Substitutions in a nanobody directed at a Sphingomonas DUF3617 domain-containing protein

Target sequence: MRVTIALALLVLAACNKQPDLKLKNATAEEVAAKAKAAGAGEMRPDPGQWQVMTSMKLLDVAGVPEAAAAQMKRAMARTTTNMQCLTPEDVQKPNLFAGPENSRCKYDDFNMKGGKIKATMHCPGQAGGEMAMTLDGAYTPKSYRVLATMDMQMPNASQKMKMTMESIGTRIGECPAKAAAVR

Starting nanobody: QVQLQESGGGLVQPGGSLRLSCAASGFTGDRELMNWVRQAPGEGREWVSSIISDTGSTYYADSVKGRFTIARDNVKNTLYLLMDSLKSDDTAVYYCARIEFYPGINPYPSLSWGQGTQVTVSS

In silico complex, binder last:
Amino acid sequence: MRVTIALALLVLAACNKQPDLKLKNATAEEVAAKAKAAGAGEMRPDPGQWQVMTSMKLLDVAGVPEAAAAQMKRAMARTTTNMQCLTPEDVQKPNLFAGPENSRCKYDDFNMKGGKIKATMHCPGQAGGEMAMTLDGAYTPKSYRVLATMDMQMPNASQKMKMTMESIGTRIGECPAKAAAVR
Amino acid sequence: QVQLQESGGGLVQPGGSLRLSCAASGFTGDRELMNWVRQAPGEGREWVSSIISDTGSTYYADSVKGRFTIARDNVKNTLYLLMDSLKSDDTAVYYCARIEFYPGINPYPSLSWGQGTQVTVSS
């Protein structure tokens, strides 16, 4: 009976963690469904008020005159800070760690392990353009840091754009009262 | 997905003016880089102008600077290109493109292109 109780305790400990997730050639819906289960409890953000710092950088712009590209790179090298209220409903969304539903994006690789996500994806654009993206993120219930590197190519054109976007979120407290909300 | 529709093209004489519009329907994001790009017959696509939505900063190709103005109407969710002092080498199909950025836990971009509107500047 004590051995059975010890085995039951090991099973209960395993029930608090999802297996590591590794997907190849997956749709956004498939990733959303499987990542929801795998992210429960370990990576899921707590509801509350979050401070989100976003840094954007334009790494490369081809097909644009050099002077204009330099100006765009300077303008896009910006850091902004926003406040975001995450409700209990927000943190339970199936696509919390995946692209939007009905996206035409496909994940070449999606790896979720130990509170981290590394993914690569490609998205066919309208009119034949393409986008490729990599994600490199780390998550806890009270913080996250995610780096997205994006390559965008126009159809039948020399125009290309390469960008990074880094989001750093920190939970700072409870959401503000809704009594002061405006339309 | 955002759906984009350009309009306002047409035939105009050199020195004339046109206003192009790009209406968005469907879901739209709050942070975006909006662009006008053109393609002349037998050429690749050429960047014309950009606007960054949250700062209002505008950028222009040297070939159109001082003649073209990019603008947006936040209420109608519409991007404009006001073209003055048109020249024959402005003849092209003009496309709008929107790059929307969704920061946060799962950051991602969304790229949308319209079908284009023809501008012809007769000599």
């Amino acid at each position: 009976m004590r051995v059975t109780i010890a085995l039951a305790l090991l099973v209960l400990a395993a029930c608090n963690k999802q297996p590591d997730l590794k997907l190849k050639n997956a749709t956004a819906e498939e990733v959303a469904a499987k990542a929801k289960a795998a992210g429960a409890g370990e990576m899921r953000p707590d509801p509350g008020q979050w401070q989100v710092m976003t840094s954007m950088k334009l790494l490369d712009v081809a097909g644009v005159p050099e002077a204009a590209a330099a100006q765009m790179k300077r303008a896009m090298a910006r850091t902004t800070t926003n406040m975001q209220c995450l409700t209990p409903e927000d943190v339970q969304k199936p696509n919390l760690f995946a692209g939007p539903e009905n996206s035409r994006c496909k994940y070449d690789d999606f790896n979720m392990k130990g509170g981290k996500i590394k993914a690569t994806m490609h998205c066919p654009g309208q009119a034949g353009g393409e986008m490729a993206m990599t994600l490199d993120g780390a998550y806890t219930p009270k913080s996250y840091r995610v780096l997205a590197t994006m390559d965008m190519q126009m159809p039948n054109a020399s125009q290309k754009m390469k960008m990074t976007m880094e989001s750093i979120g920190t939970r700072i407290g409870e959401c503000p009262a809704k009594a002061a909300a405006v339309r | 997905q955002v759906q984009l529709q350009e309009s306002g093209g047409g035939l105009v004489q050199p020195g004339g003016s046109l206003r192009l519009s790009c209406a968005a329907s469907g879901f739209t994001g709050d942070r975006e880089l909006m662009n006008w790009v053109r393609q002349a017959p037998g050429e690749g696509r050429e960047w014309v102008s950009s606007i960054i939505s949250d700062t209002g900063s505008t950028y222009y190709a040297d070939s159109v600077k001082g003649r073209f103005t990019i603008a947006r109407d936040n209420v109608k969710n519409t991007l404009y290109l006001l073209m003055d002092s048109l020249k024959s080498d402005d003849t092209a199909v003009y496309y709008c493109a929107r790059i929307e950025f969704y920061p946060g836990i799962n950051p991602y971009p969304s790229l949308s292109w319209g079908q284009g509107t023809q501008v012809t500047v007769s000599s």

The structures and binding outcomes described here were all predicted by computer, not measured. Residues are numbered sequentially along each chain, without an antibody numbering scheme.

The site was a methionine-rich sheet bordered by a helix and loops. The nanobody's CDR3 lay across it, with Phe101 against target Met56, Met150, Met163 and Met165, Pro107 against target Leu135 and Val146, and Ile105 beside target Tyr139 and Tyr144. CDR2 and framework Trp47 met the target helix around Met72. Each trial modified the best design so far, called the template. Substitutions always refer to the nanobody.

Trial 1, p.Pro103Leu/p.Ile105Leu in CDR3, left predicted binding essentially unchanged. Leu103 kept target Thr54 and added Met165, while Leu105 lost target Pro45 and Phe97 but retained both tyrosines. The gain and losses may have offset each other.

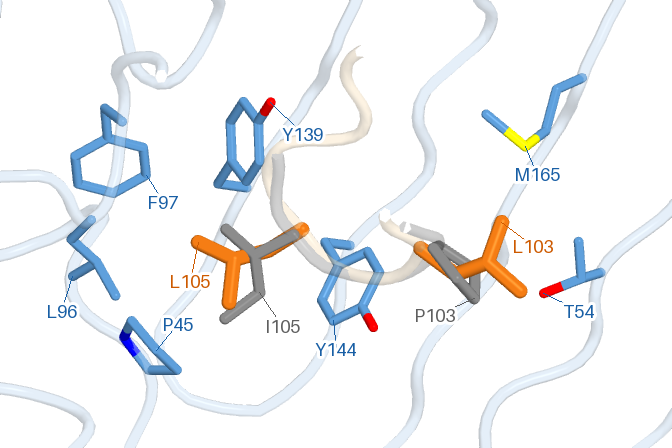
The p.Pro103Leu/p.Ile105Leu substitutions near target Thr54, Tyr139 and Met165, with old side chains gray, new ones orange and target residues blue. Each close-up shows one of several predicted models, with close polar atoms joined by dashes; the description keeps to bonds found in a majority of the models.

In trial 2, p.Asn106Ala/p.Tyr108Phe was about level with the template. Ala106 still touched target Phe97 and Ala98 but could not make the amide's hydrogen bond to the Ala98 backbone. Phe108 stayed on target Pro100 and added Ser103 and Cys105. Neither polar group seemed essential in this combination.

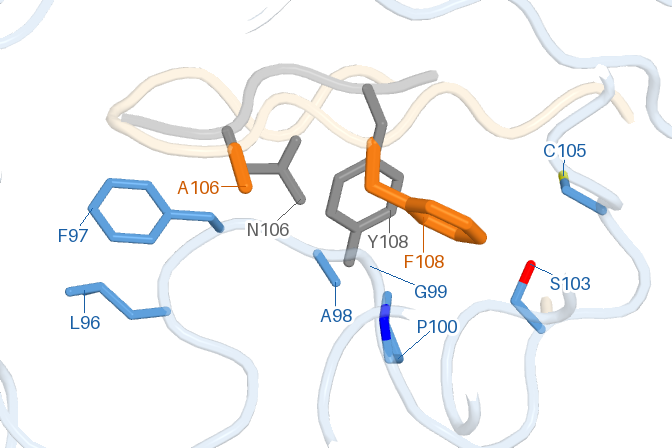
The p.Asn106Ala/p.Tyr108Phe substitutions beside target Phe97, Ala98 and Pro100.

Trial 3 combined p.Arg31Ile/p.Ile105Met, with no appreciable change by the score. In CDR1, Ile31 rested against target Met56, which arginine had only grazed. Flexible Met105 reproduced the isoleucine's contacts, suggesting that this niche accepted hydrophobic side chains of several shapes.

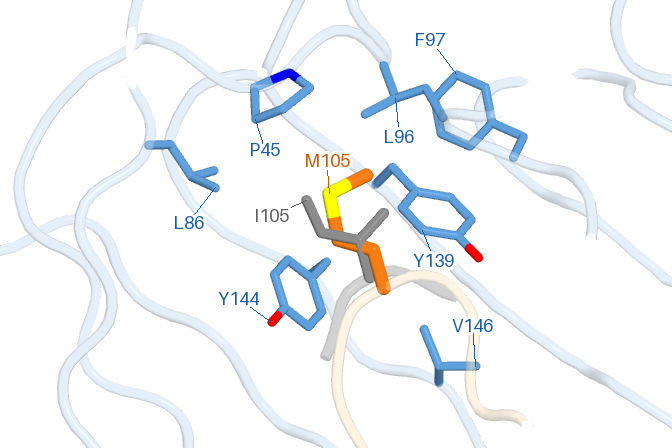
The p.Ile105Met substitution among target Pro45, Leu96, Phe97, Tyr139 and Tyr144.

Trial 4, p.Ile99Leu/p.Tyr108Ile, gave a comparable predicted binder. Leu99, at the base of CDR3, kept target Met152 but lost Met161, while Ile108 added target Met121 and Met133. A backbone hydrogen bond appeared between nanobody Arg45 and target Asn156, and the bond from nanobody Asn106 disappeared.

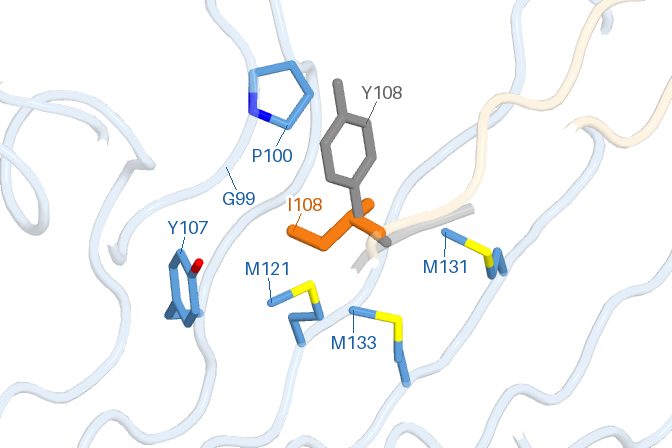
The p.Tyr108Ile substitution near target Pro100, Met121 and Met133.

In trial 5, p.Thr55Gly/p.Gly104Ile reduced predicted binding. In the template, CDR2 Thr55 touched target Arg78, and the Gly104 backbone hydrogen-bonded to target Ser167. The variant could not be placed reliably, so its contacts were unknown. A branched side chain may not fit where glycine approached the sheet, but the two substitutions were not separated.

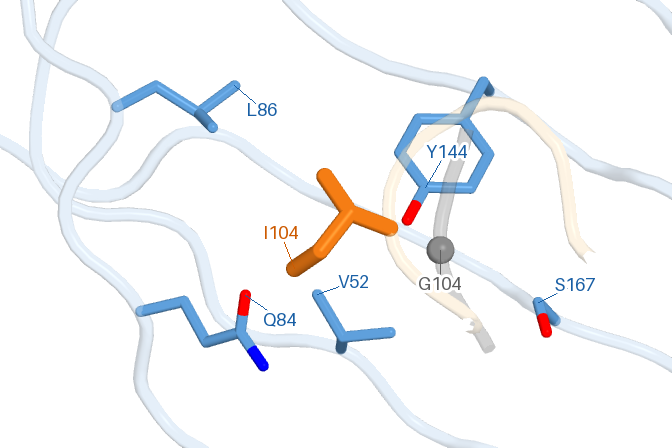
The p.Gly104Ile site with target Gln84, Leu86 and Ser167.

Trial 6, p.Glu32Ala/p.Pro109Ala, was superior by the score and replaced the starting design as template. CDR1 position 32 had no consistent target contact before or after. Ala109 kept target Met131 and Met150 but lost Met133. Elsewhere, nanobody Arg31 reached target Thr54, nanobody Pro103 reached target Met165, and the Ile105 backbone gained a hydrogen bond to target Tyr144. Removing a charge or a rigid ring may have let the loops settle, though neither substitution could be credited alone.

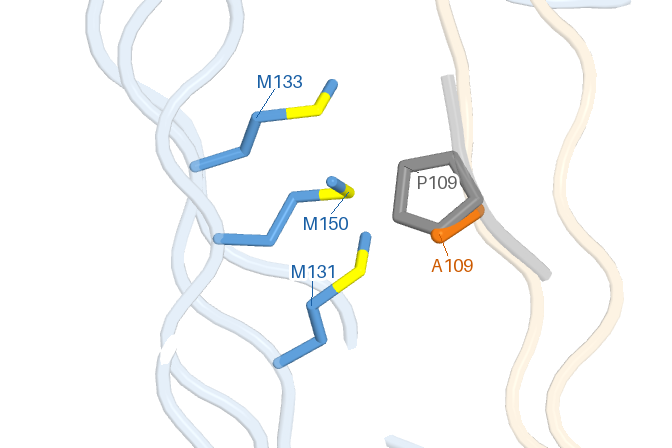
The p.Pro109Ala substitution beside target Met131, Met133 and Met150.

Predicted binding held steady in trial 7, p.Asp54Phe/p.Phe101Val. CDR2 position 54 exchanged a salt bridge with target Arg78 for packing against Met56, Met76 and Arg78. The smaller Val101 lost target Met76 and Met150 while gaining Met165. One ring may have compensated for removal of the other.

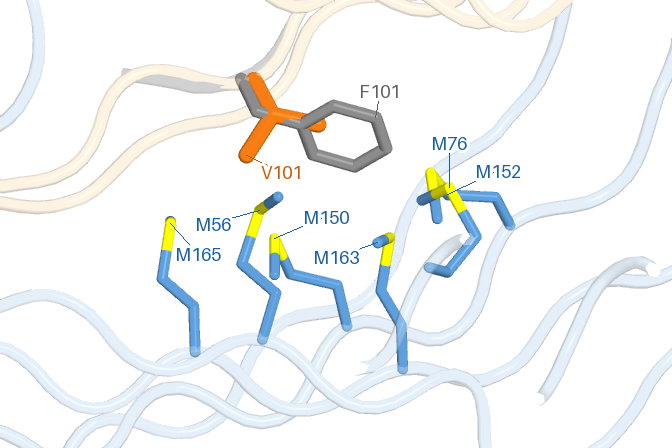
The p.Phe101Val substitution among target Met56, Met76, Met150 and Met163.

Trial 8, p.Phe101Leu/p.Gly104Trp, produced a poorer predicted binder. Leu101 retained only target Met56 and Met163. Trp104 reached target Gln84 and Leu86, but the backbone bond to Ser167 was gone. Both variants replacing Gly104 had now fared worse, consistent with a preference for glycine, although each carried a second substitution.

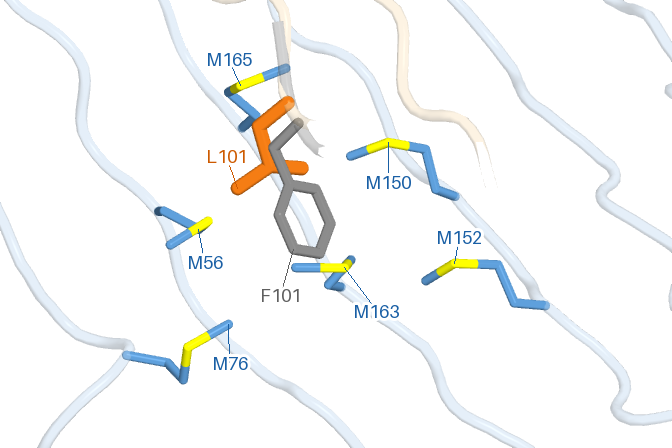
The p.Phe101Leu substitution with target Met56, Met150 and Met163.

Trial 9, p.Tyr59Gly/p.Tyr108Gln, made little difference by the score. Removing the CDR2 ring gave up packing on target Gln71 and Met72, whereas Gln108 still lay against target Pro100. Nanobody Asp54 lost its salt bridge, and Arg31 and Arg45 found new hydrogen bonds to the target backbone. Neither tyrosine appeared indispensable.

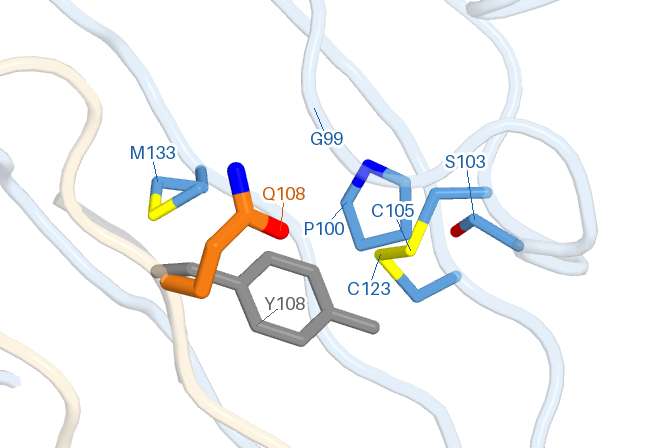
The p.Tyr108Gln substitution near target Pro100, Ser103 and Cys105.

In trial 10, p.Arg31Val/p.Pro103Phe roughly matched the template. Val31 kept target Met56 but gave up Thr54 and a hydrogen bond to Thr80. Phe103 added target Met56 to the proline's contacts, while nanobody Ile105 lost its bond to target Tyr144. The extra packing brought no net advantage.

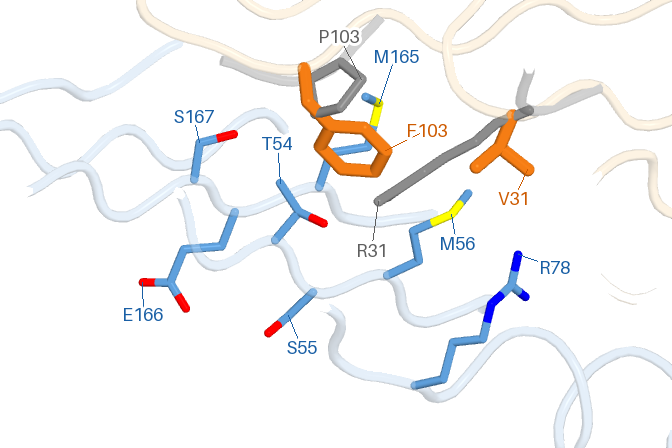
The p.Arg31Val/p.Pro103Phe substitutions near target Thr54, Met56, Arg78 and Met165.

Trial 11, p.Pro103Phe/p.Ile105Met, also left predicted binding about where it was. Phe103 again reached target Met56, and Met105 preserved the isoleucine's packing without the backbone bond to target Tyr144. Position 103 seemed to have room for a ring without needing one.

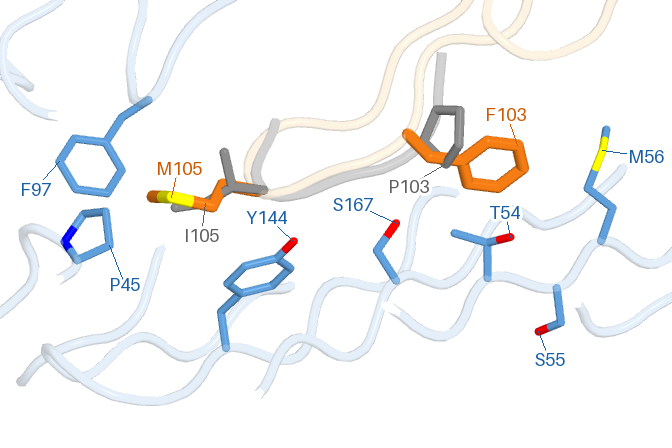
The p.Pro103Phe/p.Ile105Met substitutions with target Thr54, Met56, Phe97 and Tyr144.

Trial 12, p.Tyr59Asn/p.Pro107Phe, was inferior by the score. Asn59 kept the tyrosine's partners on the helix. Phe107 lost target Leu135 and Val146, retained Ala148 and met Met133 and Met165 instead. Since position 59 had tolerated even glycine, the likelier cause was loss of the compact proline, which may both fit the sheet and shape the loop.

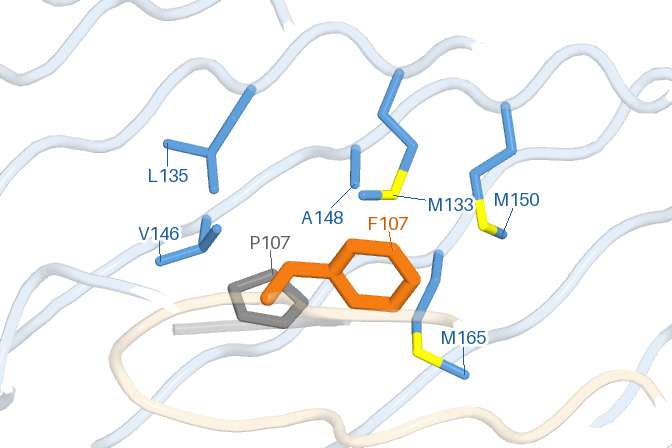
The p.Pro107Phe substitution over target Met133, Leu135, Val146 and Ala148.

With p.Ser50Phe/p.Glu100Asp in trial 13, predicted binding improved, and this became the template. Ser50 in CDR2 had scarcely reached target Met72, whereas Phe50 lay against both Gln71 and Met72, taking over the latter from nanobody Tyr59. Position 100 had no steady contact with either side chain. Better coverage of the helix is a plausible explanation, though an indirect contribution from Asp100 cannot be excluded.

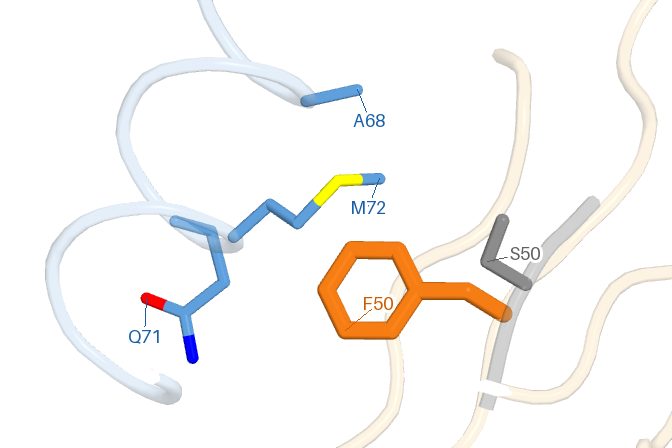
The p.Ser50Phe substitution beside target Ala68, Gln71 and Met72.

Trial 14, p.Arg31Val/p.Asn106Ser, yielded a better predicted binder and was carried forward. Arg31 had held its positive charge near target Arg78; valine packed against that residue and kept Met56. Ser106 traded packing on target Phe97 and Ala98 for a hydrogen bond to the Ala98 backbone. Relief of repulsion, the bond, or both may have helped. Val31 had brought no net gain in trial 10, but with a different partner and a template lacking that close approach of charges.

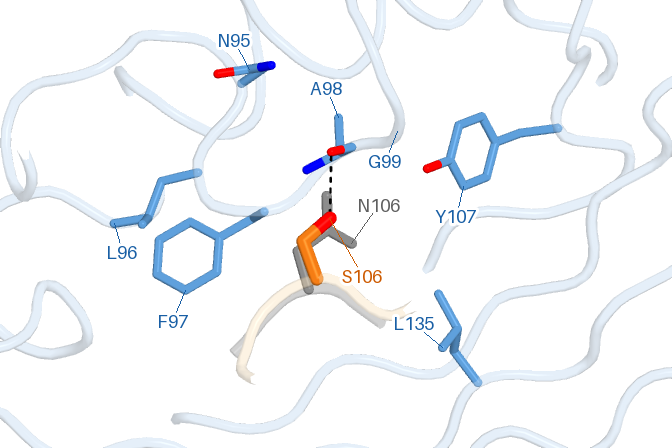
The p.Asn106Ser substitution near target Phe97, Ala98 and Gly99.

In trial 15, p.Phe101Asp/p.Pro103Ser sharply reduced predicted binding. Phe101 had touched target Met56, Met76, Met150, Met152 and Met163, while aspartate reached only Met56 and Met165. Ser103 lost target Met165, and the whole nanobody shifted. Burying a carboxylate among methionines was probably costly, though the serine may have contributed.

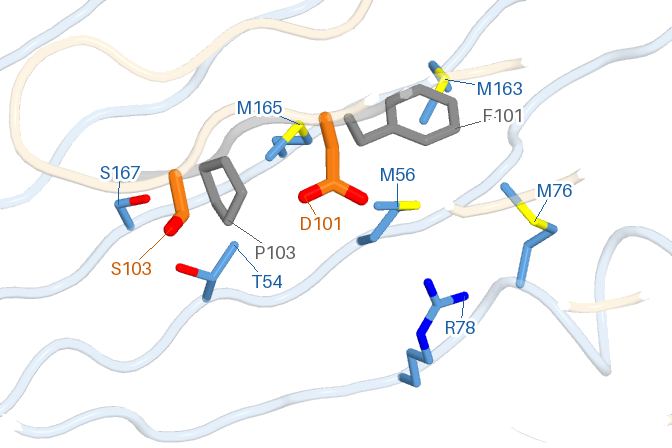
The p.Phe101Asp/p.Pro103Ser substitutions with target Thr54, Met56, Met163 and Met165.

Trial 16, p.Ile99Ser/p.Tyr108Leu, scored about the same as the template, which was retained. Ser99 lost target Met152 and only brushed Met154 and Met161. Leu108 kept target Pro100 but lost Cys105 and Met131. Nanobody Phe101 and Trp113 gained some methionine packing, but the contacts did not fully explain the tolerance.

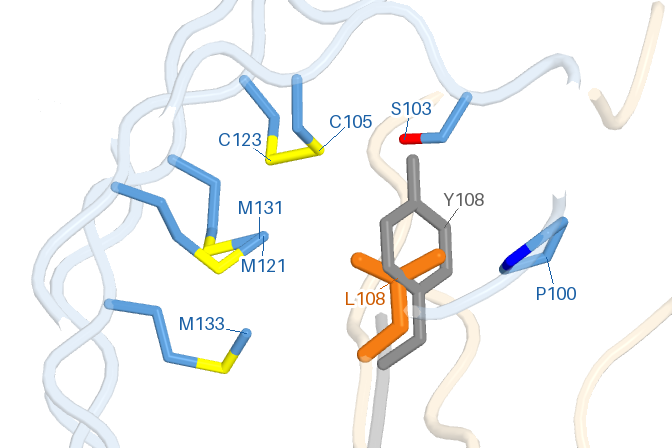
The p.Tyr108Leu substitution near target Pro100, Cys105 and Met131.

The best design was that of trial 14, a far better predicted binder than the start, with a confidently modelled interface. It carried p.Arg31Val/p.Glu32Ala/p.Ser50Phe/p.Glu100Asp/p.Asn106Ser/p.Pro109Ala.

Final nanobody: QVQLQESGGGLVQPGGSLRLSCAASGFTGDVALMNWVRQAPGEGREWVSFIISDTGSTYYADSVKGRFTIARDNVKNTLYLLMDSLKSDDTAVYYCARIDFYPGISPYASLSWGQGTQVTVSS

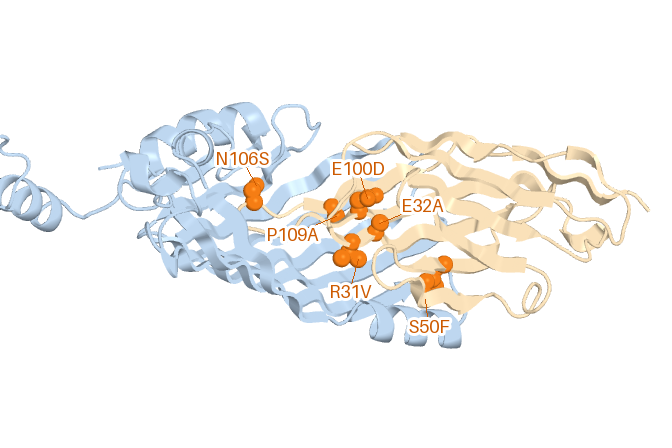
The final complex, with the target pale blue, the nanobody pale orange and side chains differing from the start as orange spheres.

Taken together, the predictions favored a largely hydrophobic CDR3 spread over the target's methionine-rich sheet. Its core was a nonpolar residue at 101, phenylalanine in the best design, with glycine at 104 for a close backbone approach, isoleucine or a similar side chain at 105, and proline at 107. Around this core they favored an aromatic residue at 50 against the helix, uncharged valine at 31 beside target Arg78, a small hydrogen-bond donor at 106 and alanines at 32 and 109, each supported only as part of a pair.

Nanobody positions 59, 99 and 108 were permissive, and 103 accepted larger hydrophobic residues without evident gain. The predictions argued against bulky side chains at 104 or 107 and, most strongly, against making 101 and 103 charged and polar where they face the methionines.